# Side-chain changes in an antibody Fv designed against an Spx regulatory protein

The target was an RNA polymerase-binding regulatory protein from Lactobacillaceae, in the Spx subfamily of the arsenate reductase (ArsC) family.

Target sequence: MIRLYTQSSCHSSRVARQWLEAHGIEFKEKNFSVDSPTVQDLKRILSLTEHGVDDIISARSKDYPEIAPKLPEMPLNEALKLLCDHPKLLRRPIIISDSKIQVGFNEDDIRQFIPRPVRRLKFNALLSRLDGNTGDHIINKRMVE

Starting Fv: VH: QVQLQESGPGLVKPSETLSLTCTVSGFSVSDGSWHWVRQAPGKGLEWLGVINTRRITNYNTPFTSRLTISVDTSKNQFSLKLSSVTAADTAVYYCARIDSLDVGHWGQGTLVTVSS VL: EIVLTQSPDFQSVTPKEKVTITCRASQSVSTNLHWYQQKPDQSPKLLIKHVDTLESGIPSRFSGSGSGTDFTLTINSLEAEDAATYYCQQNYAVPLTFGQGTKLEIK

Backbone model:
Amino acid sequence: MIRLYTQSSCHSSRVARQWLEAHGIEFKEKNFSVDSPTVQDLKRILSLTEHGVDDIISARSKDYPEIAPKLPEMPLNEALKLLCDHPKLLRRPIIISDSKIQVGFNEDDIRQFIPRPVRRLKFNALLSRLDGNTGDHIINKRMVE
Amino acid sequence: QVQLQESGPGLVKPSETLSLTCTVSGFSVSDGSWHWVRQAPGKGLEWLGVINTRRITNYNTPFTSRLTISVDTSKNQFSLKLSSVTAADTAVYYCARIDSLDVGHWGQGTLVTVSS
Amino acid sequence: EIVLTQSPDFQSVTPKEKVTITCRASQSVSTNLHWYQQKPDQSPKLLIKHVDTLESGIPSRFSGSGSGTDFTLTINSLEAEDAATYYCQQNYAVPLTFGQGTKLEIK
């Protein structure tokens, strides 16, 4: 399942939503400006990051100078609750699947969320049957990651 | 796994304060958004307000002067107080956990009757 | 405030028929549109979350569809036990709002 984490008045969040919709990709949206992040949300996001909290916080946020230096010095659960209390410190949008993450919007990187059909199995089965079939086309394919 | 249970008086006199408590099990009250919804007899569902993980409240416009929602983390509970009640406040009151990605966790509801 | 308008308000239905209930939002609610069933003297029961995802334990005769502002709840073969009031609900924006309800009765 694709999760789209957004904030209000964010152009990149709107573009990401429109991109997912235009590509027929199912997703569930949580707008942190309306529905505050939970510790569980942040744990799920961070489990997919390469560098942890540094991957998801915005140095341009007004809260950054005060809060960012404190984060390495506190226990993980306390750091996560502090981030939940300051959602504008989070970069936006954040897009995750079970195995993939994108922080911010990048048109090339968001393509990682396009489903990979089981094309090879279906393609091979269709090829073995094409010998006797007329007008058949091999268009219906799925990608599997 | 989240379970919610409303408790409080079933009868309240006009002009007094309606006070309800929702006990949360299977989830920390500190890590969720907690809602109150009511339904007057024969009427539709009416959202009253929410308290979030930051303890920020949002109240539906008709209730902003009368409604208080609060959290008691030591008891894993959140509460509703509605002041200056009238017969129009007679309803079944529901507590709920509603998150953008995880919905449908409601209490069983408790009827509160406002009568003299 | 996002207003949700359901149609119809009331429908008397014969068992086994297909029933369609619509919910129109005054502005986009993304995928944050949910359907509840409420029987007399009971709490609302979640049927469908996020437009089209059936809640666990809900019969497959229920389905949801739509996007943005226009949403549909479908009951493909009505059972007698489906007599209830149905509500759509959005949690895209505060205040959270409900549709006015659609009452289904068995004819």

The site comprised strand residues R3, Y5 and F27 to N31, loop residues E26 and V34 to T38, and helical residues including R17, D41, D85 and P87. Binder residues are marked heavy or light, and numbering runs sequentially along each chain. All structures were predicted, and all effects were computed from the modelled interfaces rather than measured. Each variant was compared with the reference, the best design up to that point.

## Heavy L101K

Heavy L101 in CDR-H3, which lay against target R3, Y5, K28 and K30, became lysine. The change was expected to hurt greatly. No reliable complex was predicted, plausibly because a positive charge was repelled by the three basic residues.

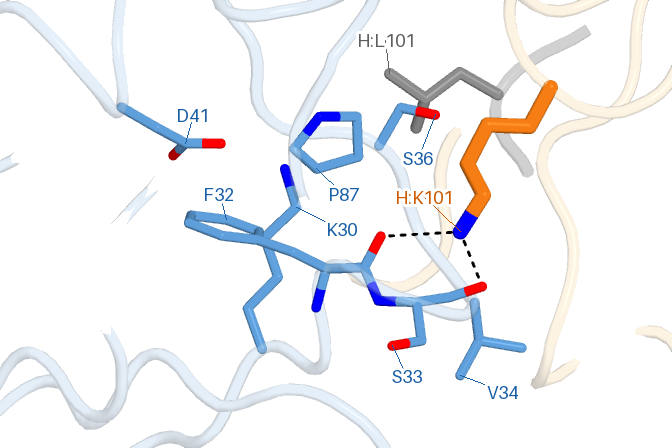
Heavy L101K near target K30 and D41, with the old side chain gray, the new one orange and target residues blue. In every panel, a dashed line is a polar contact in that particular model; the text goes by what most predictions agree on, which may be fewer bonds.

## Heavy D31Y

Tyrosine replaced heavy D31 in CDR-H1, which touched target T38 and V39 and hydrogen-bonded to the V39 backbone. This was expected to hurt severely, and the Fv's placement became uncertain. The ring may have been too large for that close approach.

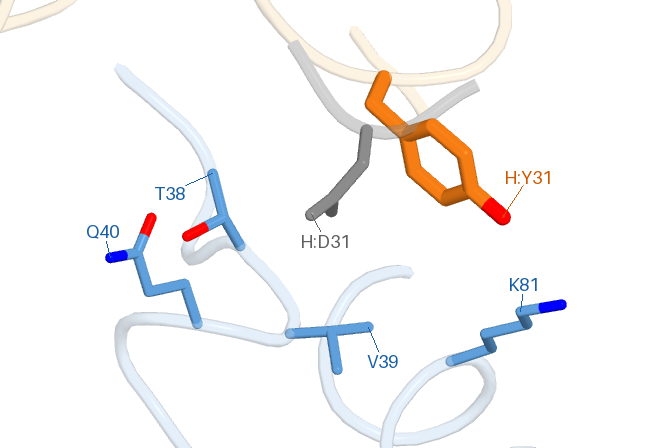
Heavy D31Y beside target T38 and V39.

## Light T53Q

Light T53 in CDR-L2, hydrogen-bonded to target K28, became glutamine. The change was expected to help, and the variant became the reference. Glutamine rested against target M1 instead, while heavy L101 gained a backbone hydrogen bond to K28 and heavy N52 lost its packing against target S36. The longer side chain may have let the Fv settle differently.

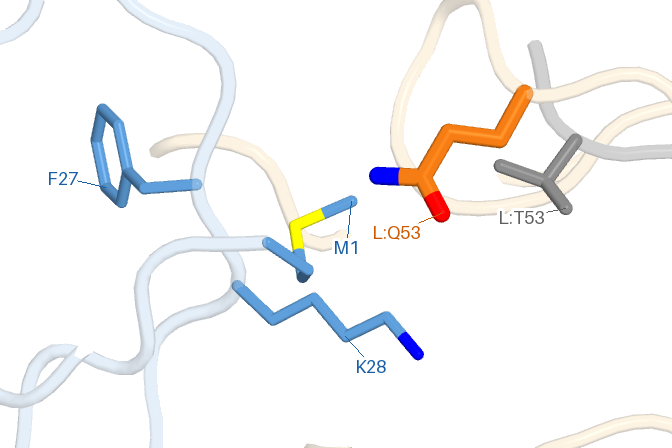
Light T53Q with target M1, F27 and K28.

## Light N91M

Light N91 in CDR-L3 had no consistent target contact. Changing it to methionine was expected to hurt greatly and left no dependable binding geometry. The contacts did not explain this, although asparagine might have supported the binder's own loops.

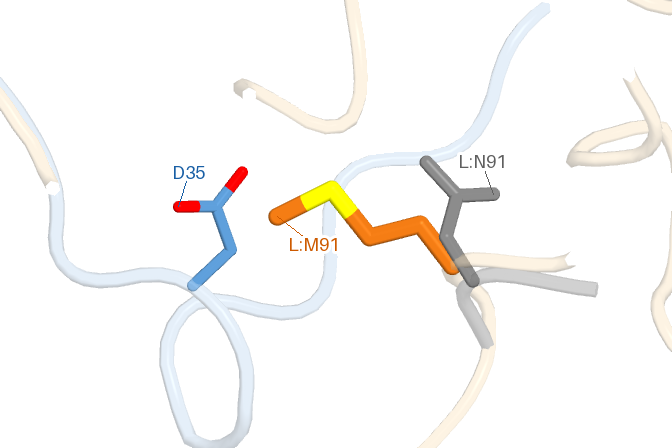
Light N91M and target D35.

## Heavy S33N

Asparagine replaced heavy S33 in CDR-H1, a hydrogen-bond partner of target D35. This was expected to hurt. Asparagine only grazed D35 and S36, and both contacts gained with light T53Q disappeared. These losses probably outweighed new contacts from heavy N52 and T53 to target S36 and P37.

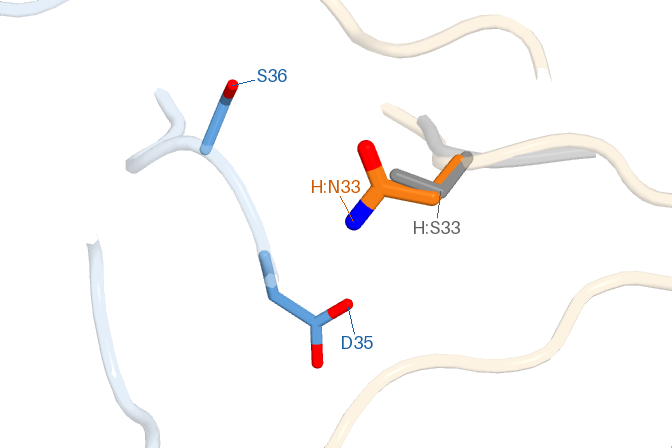
Heavy S33N beside target D35 and S36.

## Heavy T53E/D99K/L101W with light Y92H

Among these four positions, heavy D99 formed a salt bridge with target K30 near the acidic D35 and D41, and heavy L101 covered the strands. Heavy T53 skimmed target S36 to T38, and light Y92 skimmed target R17, E29 and V34. Together the changes were expected to hurt badly. No convincing complex emerged. Placing lysine opposite K30 was one possible cause, but no change was isolated.

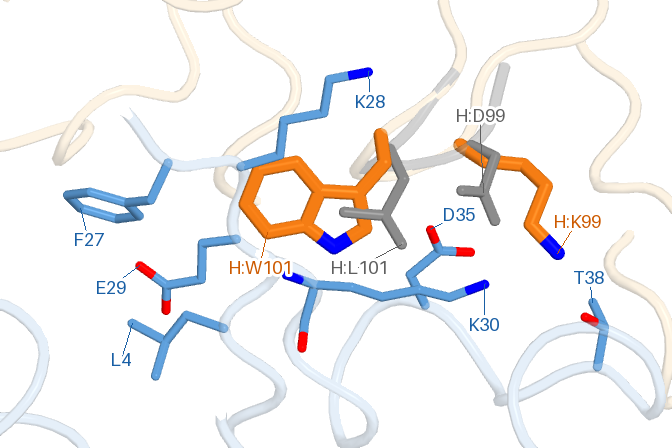
Heavy L101W/D99K laid onto the earlier design's pose, near target K28, K30 and D35.

## Heavy S100A with light D52S/Q53T/Y92W

Heavy S100 touched target K30 and hydrogen-bonded to D35 through both backbone and side chain. Light D52 lay near target E26, light Q53 met M1, and light Y92 made only glancing contacts. The combination was expected to hurt. Tryptophan packed against target E29 and N31, but alanine lacked the hydroxyl bond, the M1 contact faded and heavy D99 lost its salt bridge. Any of these losses could have contributed.

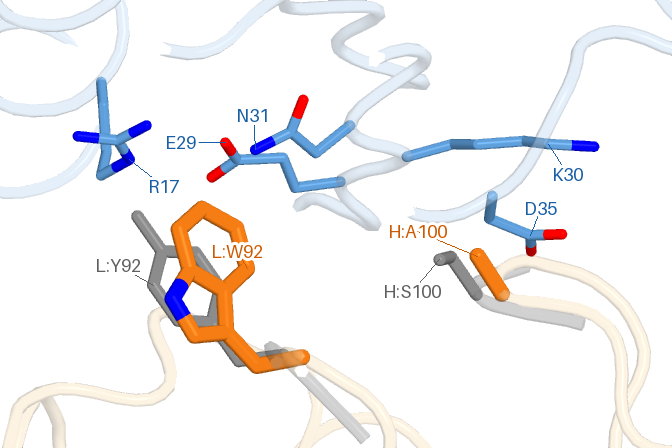
Heavy S100A and light Y92W with target E29, K30, N31 and D35.

## Heavy T53I

Heavy T53 in CDR-H2, at the edge of target S36, P37 and T38, became isoleucine. The change was expected to hurt. Isoleucine did pack against T38, but a nonpolar group probably suited this polar loop less well.

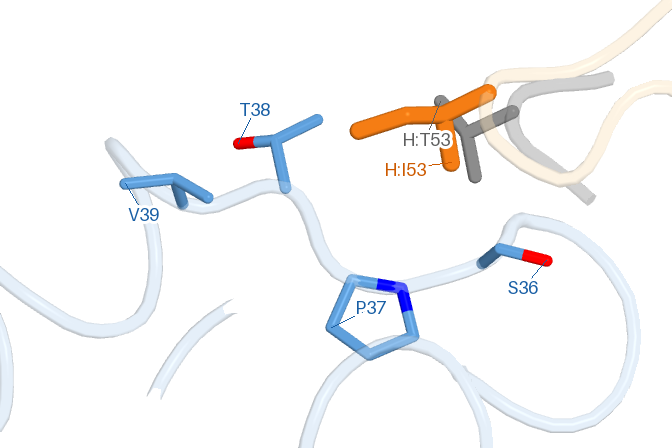
Heavy T53I alongside target S36, P37 and T38.

## Heavy R54L

Heavy R54 in CDR-H2 touched target S36 and D85 and hydrogen-bonded to the D85 backbone. Leucine in its place was expected to hurt greatly. The Fv could not be positioned reliably, perhaps because leucine lacked the reach, charge and hydrogen-bond donors that suited this acidic spot.

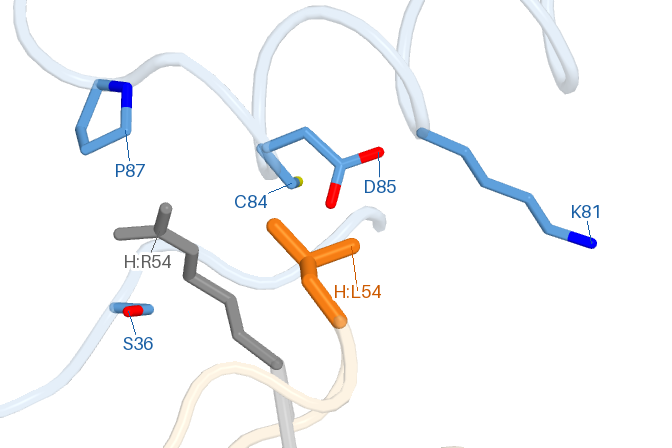
Heavy R54L with target S36, D85 and P87.

## Heavy S100Y with light S30R/T31N/D52Y

Before these changes, heavy S100 hydrogen-bonded to target D35, light S30 to target E29 and light T31 to the target F27 backbone, while light D52 sat near E26. The set was expected to hurt severely and gave no trustworthy arrangement. Larger side chains may have crowded several short polar contacts, though their separate effects were unresolved.

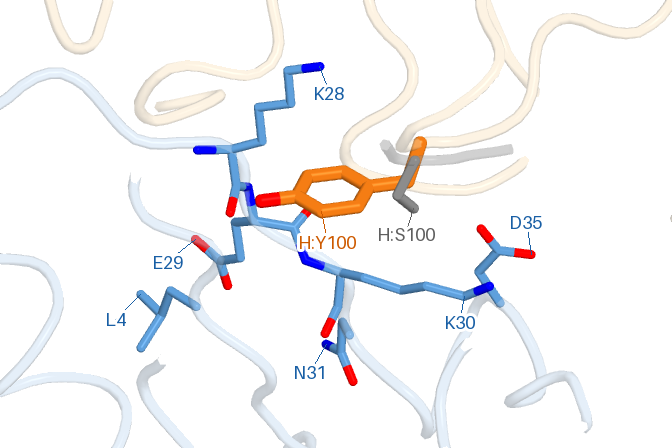
Heavy S100Y laid onto the earlier design's pose, near target K30, N31 and D35.

## Light H50F

Phenylalanine replaced light H50 in CDR-L2, which leaned on target K28. This was expected to hurt greatly, and the predicted complex became unreliable. Histidine's smaller size or polar ring nitrogens apparently mattered more than aromatic character alone.

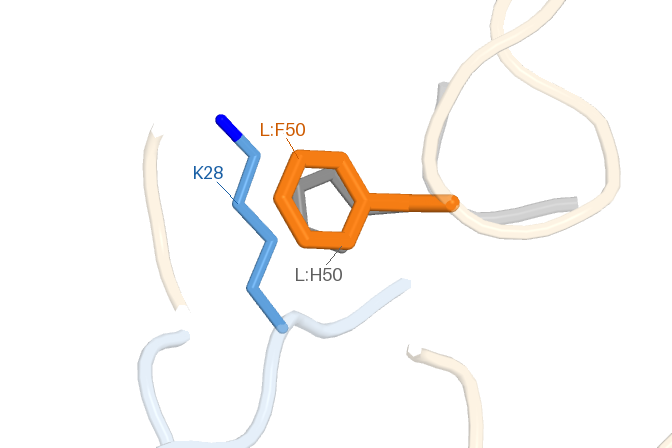
Light H50F next to target K28.

## Heavy S33N/T53Q with light D52S/Q53T

In the reference, heavy S33 hydrogen-bonded to target D35 and heavy T53 brushed the adjoining loop. Light D52 was close to target E26, and light Q53 touched M1. Changing all four was expected to help, and this variant became the reference.

Heavy Q53 hydrogen-bonded to the backbone of target S36 and P37, and heavy N33 held the D35 bond it had missed when introduced alone. Light S52 removed a negative charge near E26. Better loop bonding and less repulsion may have outweighed the loss of the M1 contact, the heavy D99 salt bridge and heavy L101 packing against R3. No single change could be credited.

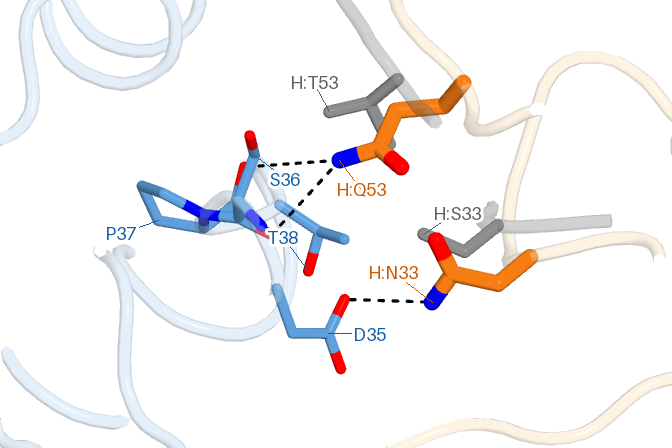
Heavy S33N/T53Q with target D35, S36, P37 and T38.

## Heavy L101F

Heavy L101, now touching target Y5, K28 and K30, became phenylalanine. The change was expected to help and was carried into the reference. The ring kept those contacts and added R3 and E29, although heavy S100 packed less against D35. A broad, uncharged face probably fitted well over Y5 and the hydrocarbon stems of the charged residues.

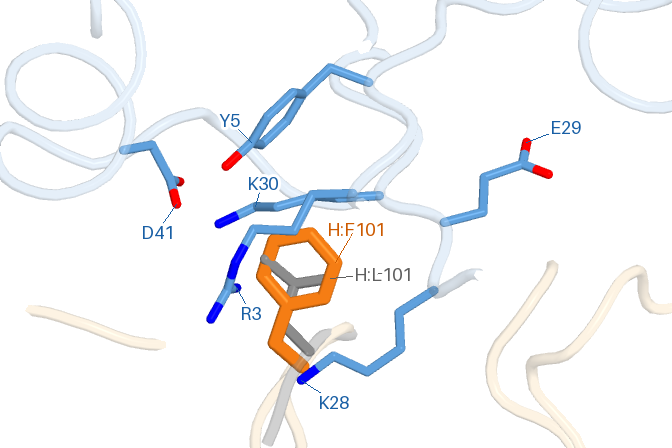
Heavy L101F among target R3, Y5, K28, E29 and K30.

## Heavy F101R

Arginine replaced heavy F101, which covered target R3, Y5 and K28 to K30. It was expected to hurt greatly, and no credible binding mode remained. As with lysine earlier, repulsion from the basic patch was the likely cause.

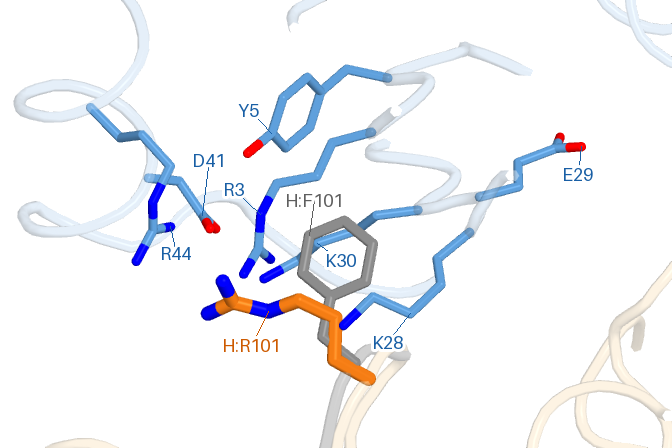
Heavy F101R laid onto the earlier design's pose, near target R3, Y5, K28 and K30.

## Heavy Q53T/S100A/F101L with light N91M

Heavy Q53 bonded to the target P37 backbone, heavy S100 bonded to D35 and heavy F101 covered the strands, while light N91 had no regular target partner. These changes were expected to hurt badly, leaving the docking uncertain. Light N91M had been very damaging alone and may have sufficed, though the others also removed contacting groups.

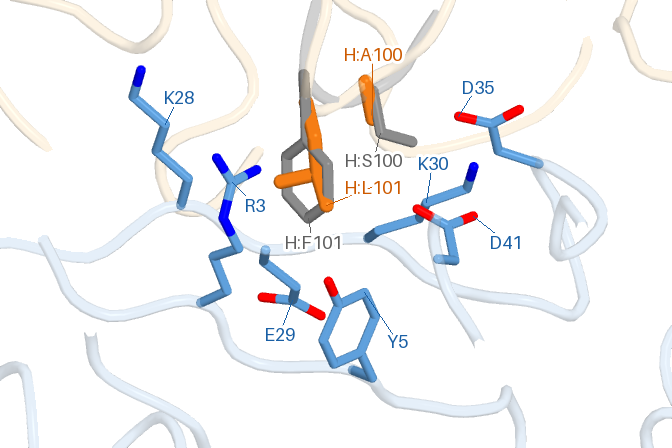
Heavy S100A/F101L with target R3, Y5, K30 and D35.

## Light Y92W

Light Y92 in CDR-L3, by now hydrogen-bonded to target R17, became tryptophan. This was expected to make little difference, and the reference kept tyrosine. Tryptophan lay against R17, E29 and N31, so added packing may have balanced the lost bond.

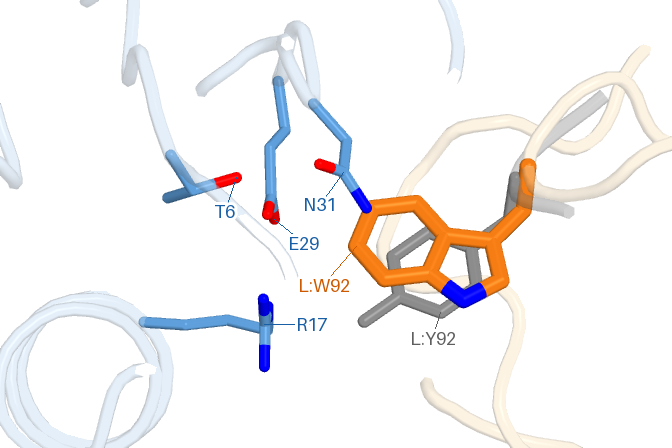
Light Y92W beside target R17, E29 and N31.

## Heavy S100G/F101L with light S30R/Y92W

Heavy S100, light S30 and light Y92 hydrogen-bonded to target D35, E29 and R17, respectively, and heavy F101 lay across the strands. Replacing all four was expected to hurt severely. The complex could not be modelled with confidence. Lost hydrogen bonds, a looser CDR-H3 or arginine's bulk could each have contributed.

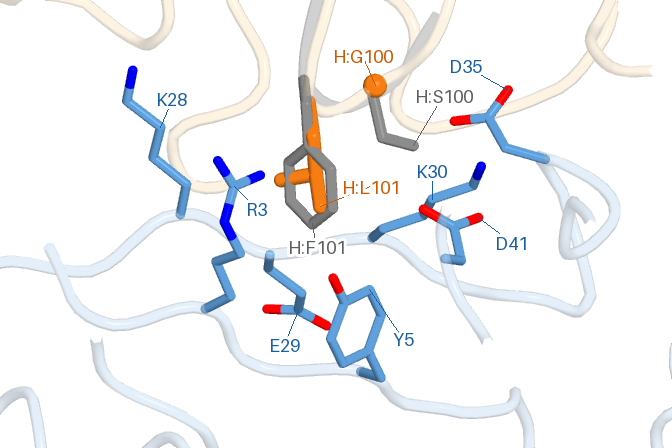
Heavy S100G/F101L near target Y5, K28, K30 and D35.

## The final design and what the predictions favored

The best design carried heavy S33N/T53Q/L101F and light D52S, with light position 53 back at threonine. Together these changes were expected to help greatly relative to the start, and the interface was predicted with confidence.

Final Fv: VH: QVQLQESGPGLVKPSETLSLTCTVSGFSVSDGNWHWVRQAPGKGLEWLGVINQRRITNYNTPFTSRLTISVDTSKNQFSLKLSSVTAADTAVYYCARIDSFDVGHWGQGTLVTVSS VL: EIVLTQSPDFQSVTPKEKVTITCRASQSVSTNLHWYQQKPDQSPKLLIKHVSTLESGIPSRFSGSGSGTDFTLTINSLEAEDAATYYCQQNYAVPLTFGQGTKLEIK

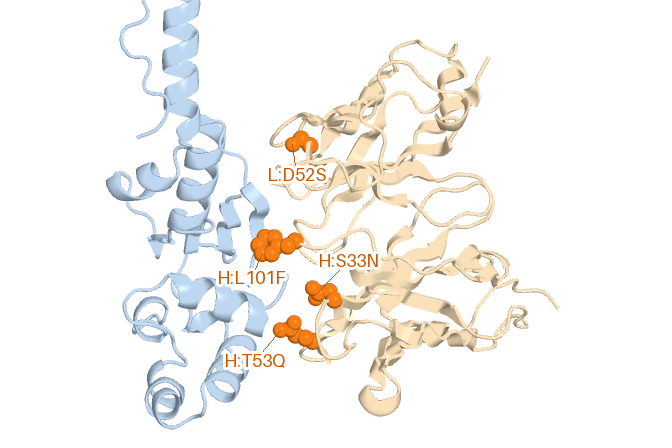
The whole final complex, with the target pale blue, the binder pale orange and side chains that differ from the start as orange spheres.

The predictions favored an uncharged, hydrophobic residue at heavy 101, phenylalanine over leucine, on the target patch formed by R3, Y5 and K28 to K30. Polar side chains surrounded it. Heavy N33 and S100 bonded to target D35, while the longer heavy Q53 and R54 reached the backbone at target P37 and D85. Small hydroxyl residues at light 30 and 31 engaged target E29 and F27, light H50 met target K28, and light 92 accepted tyrosine or tryptophan. Heavy N33, heavy Q53 and the neutral light S52 were supported only as part of a combination.

The predictions argued against positive charge at heavy 101 and against replacing polar residues with hydrophobic or bulky aromatic ones at heavy 31, 53 and 54 or light 50 and 91, even where the original residue made little contact with the target.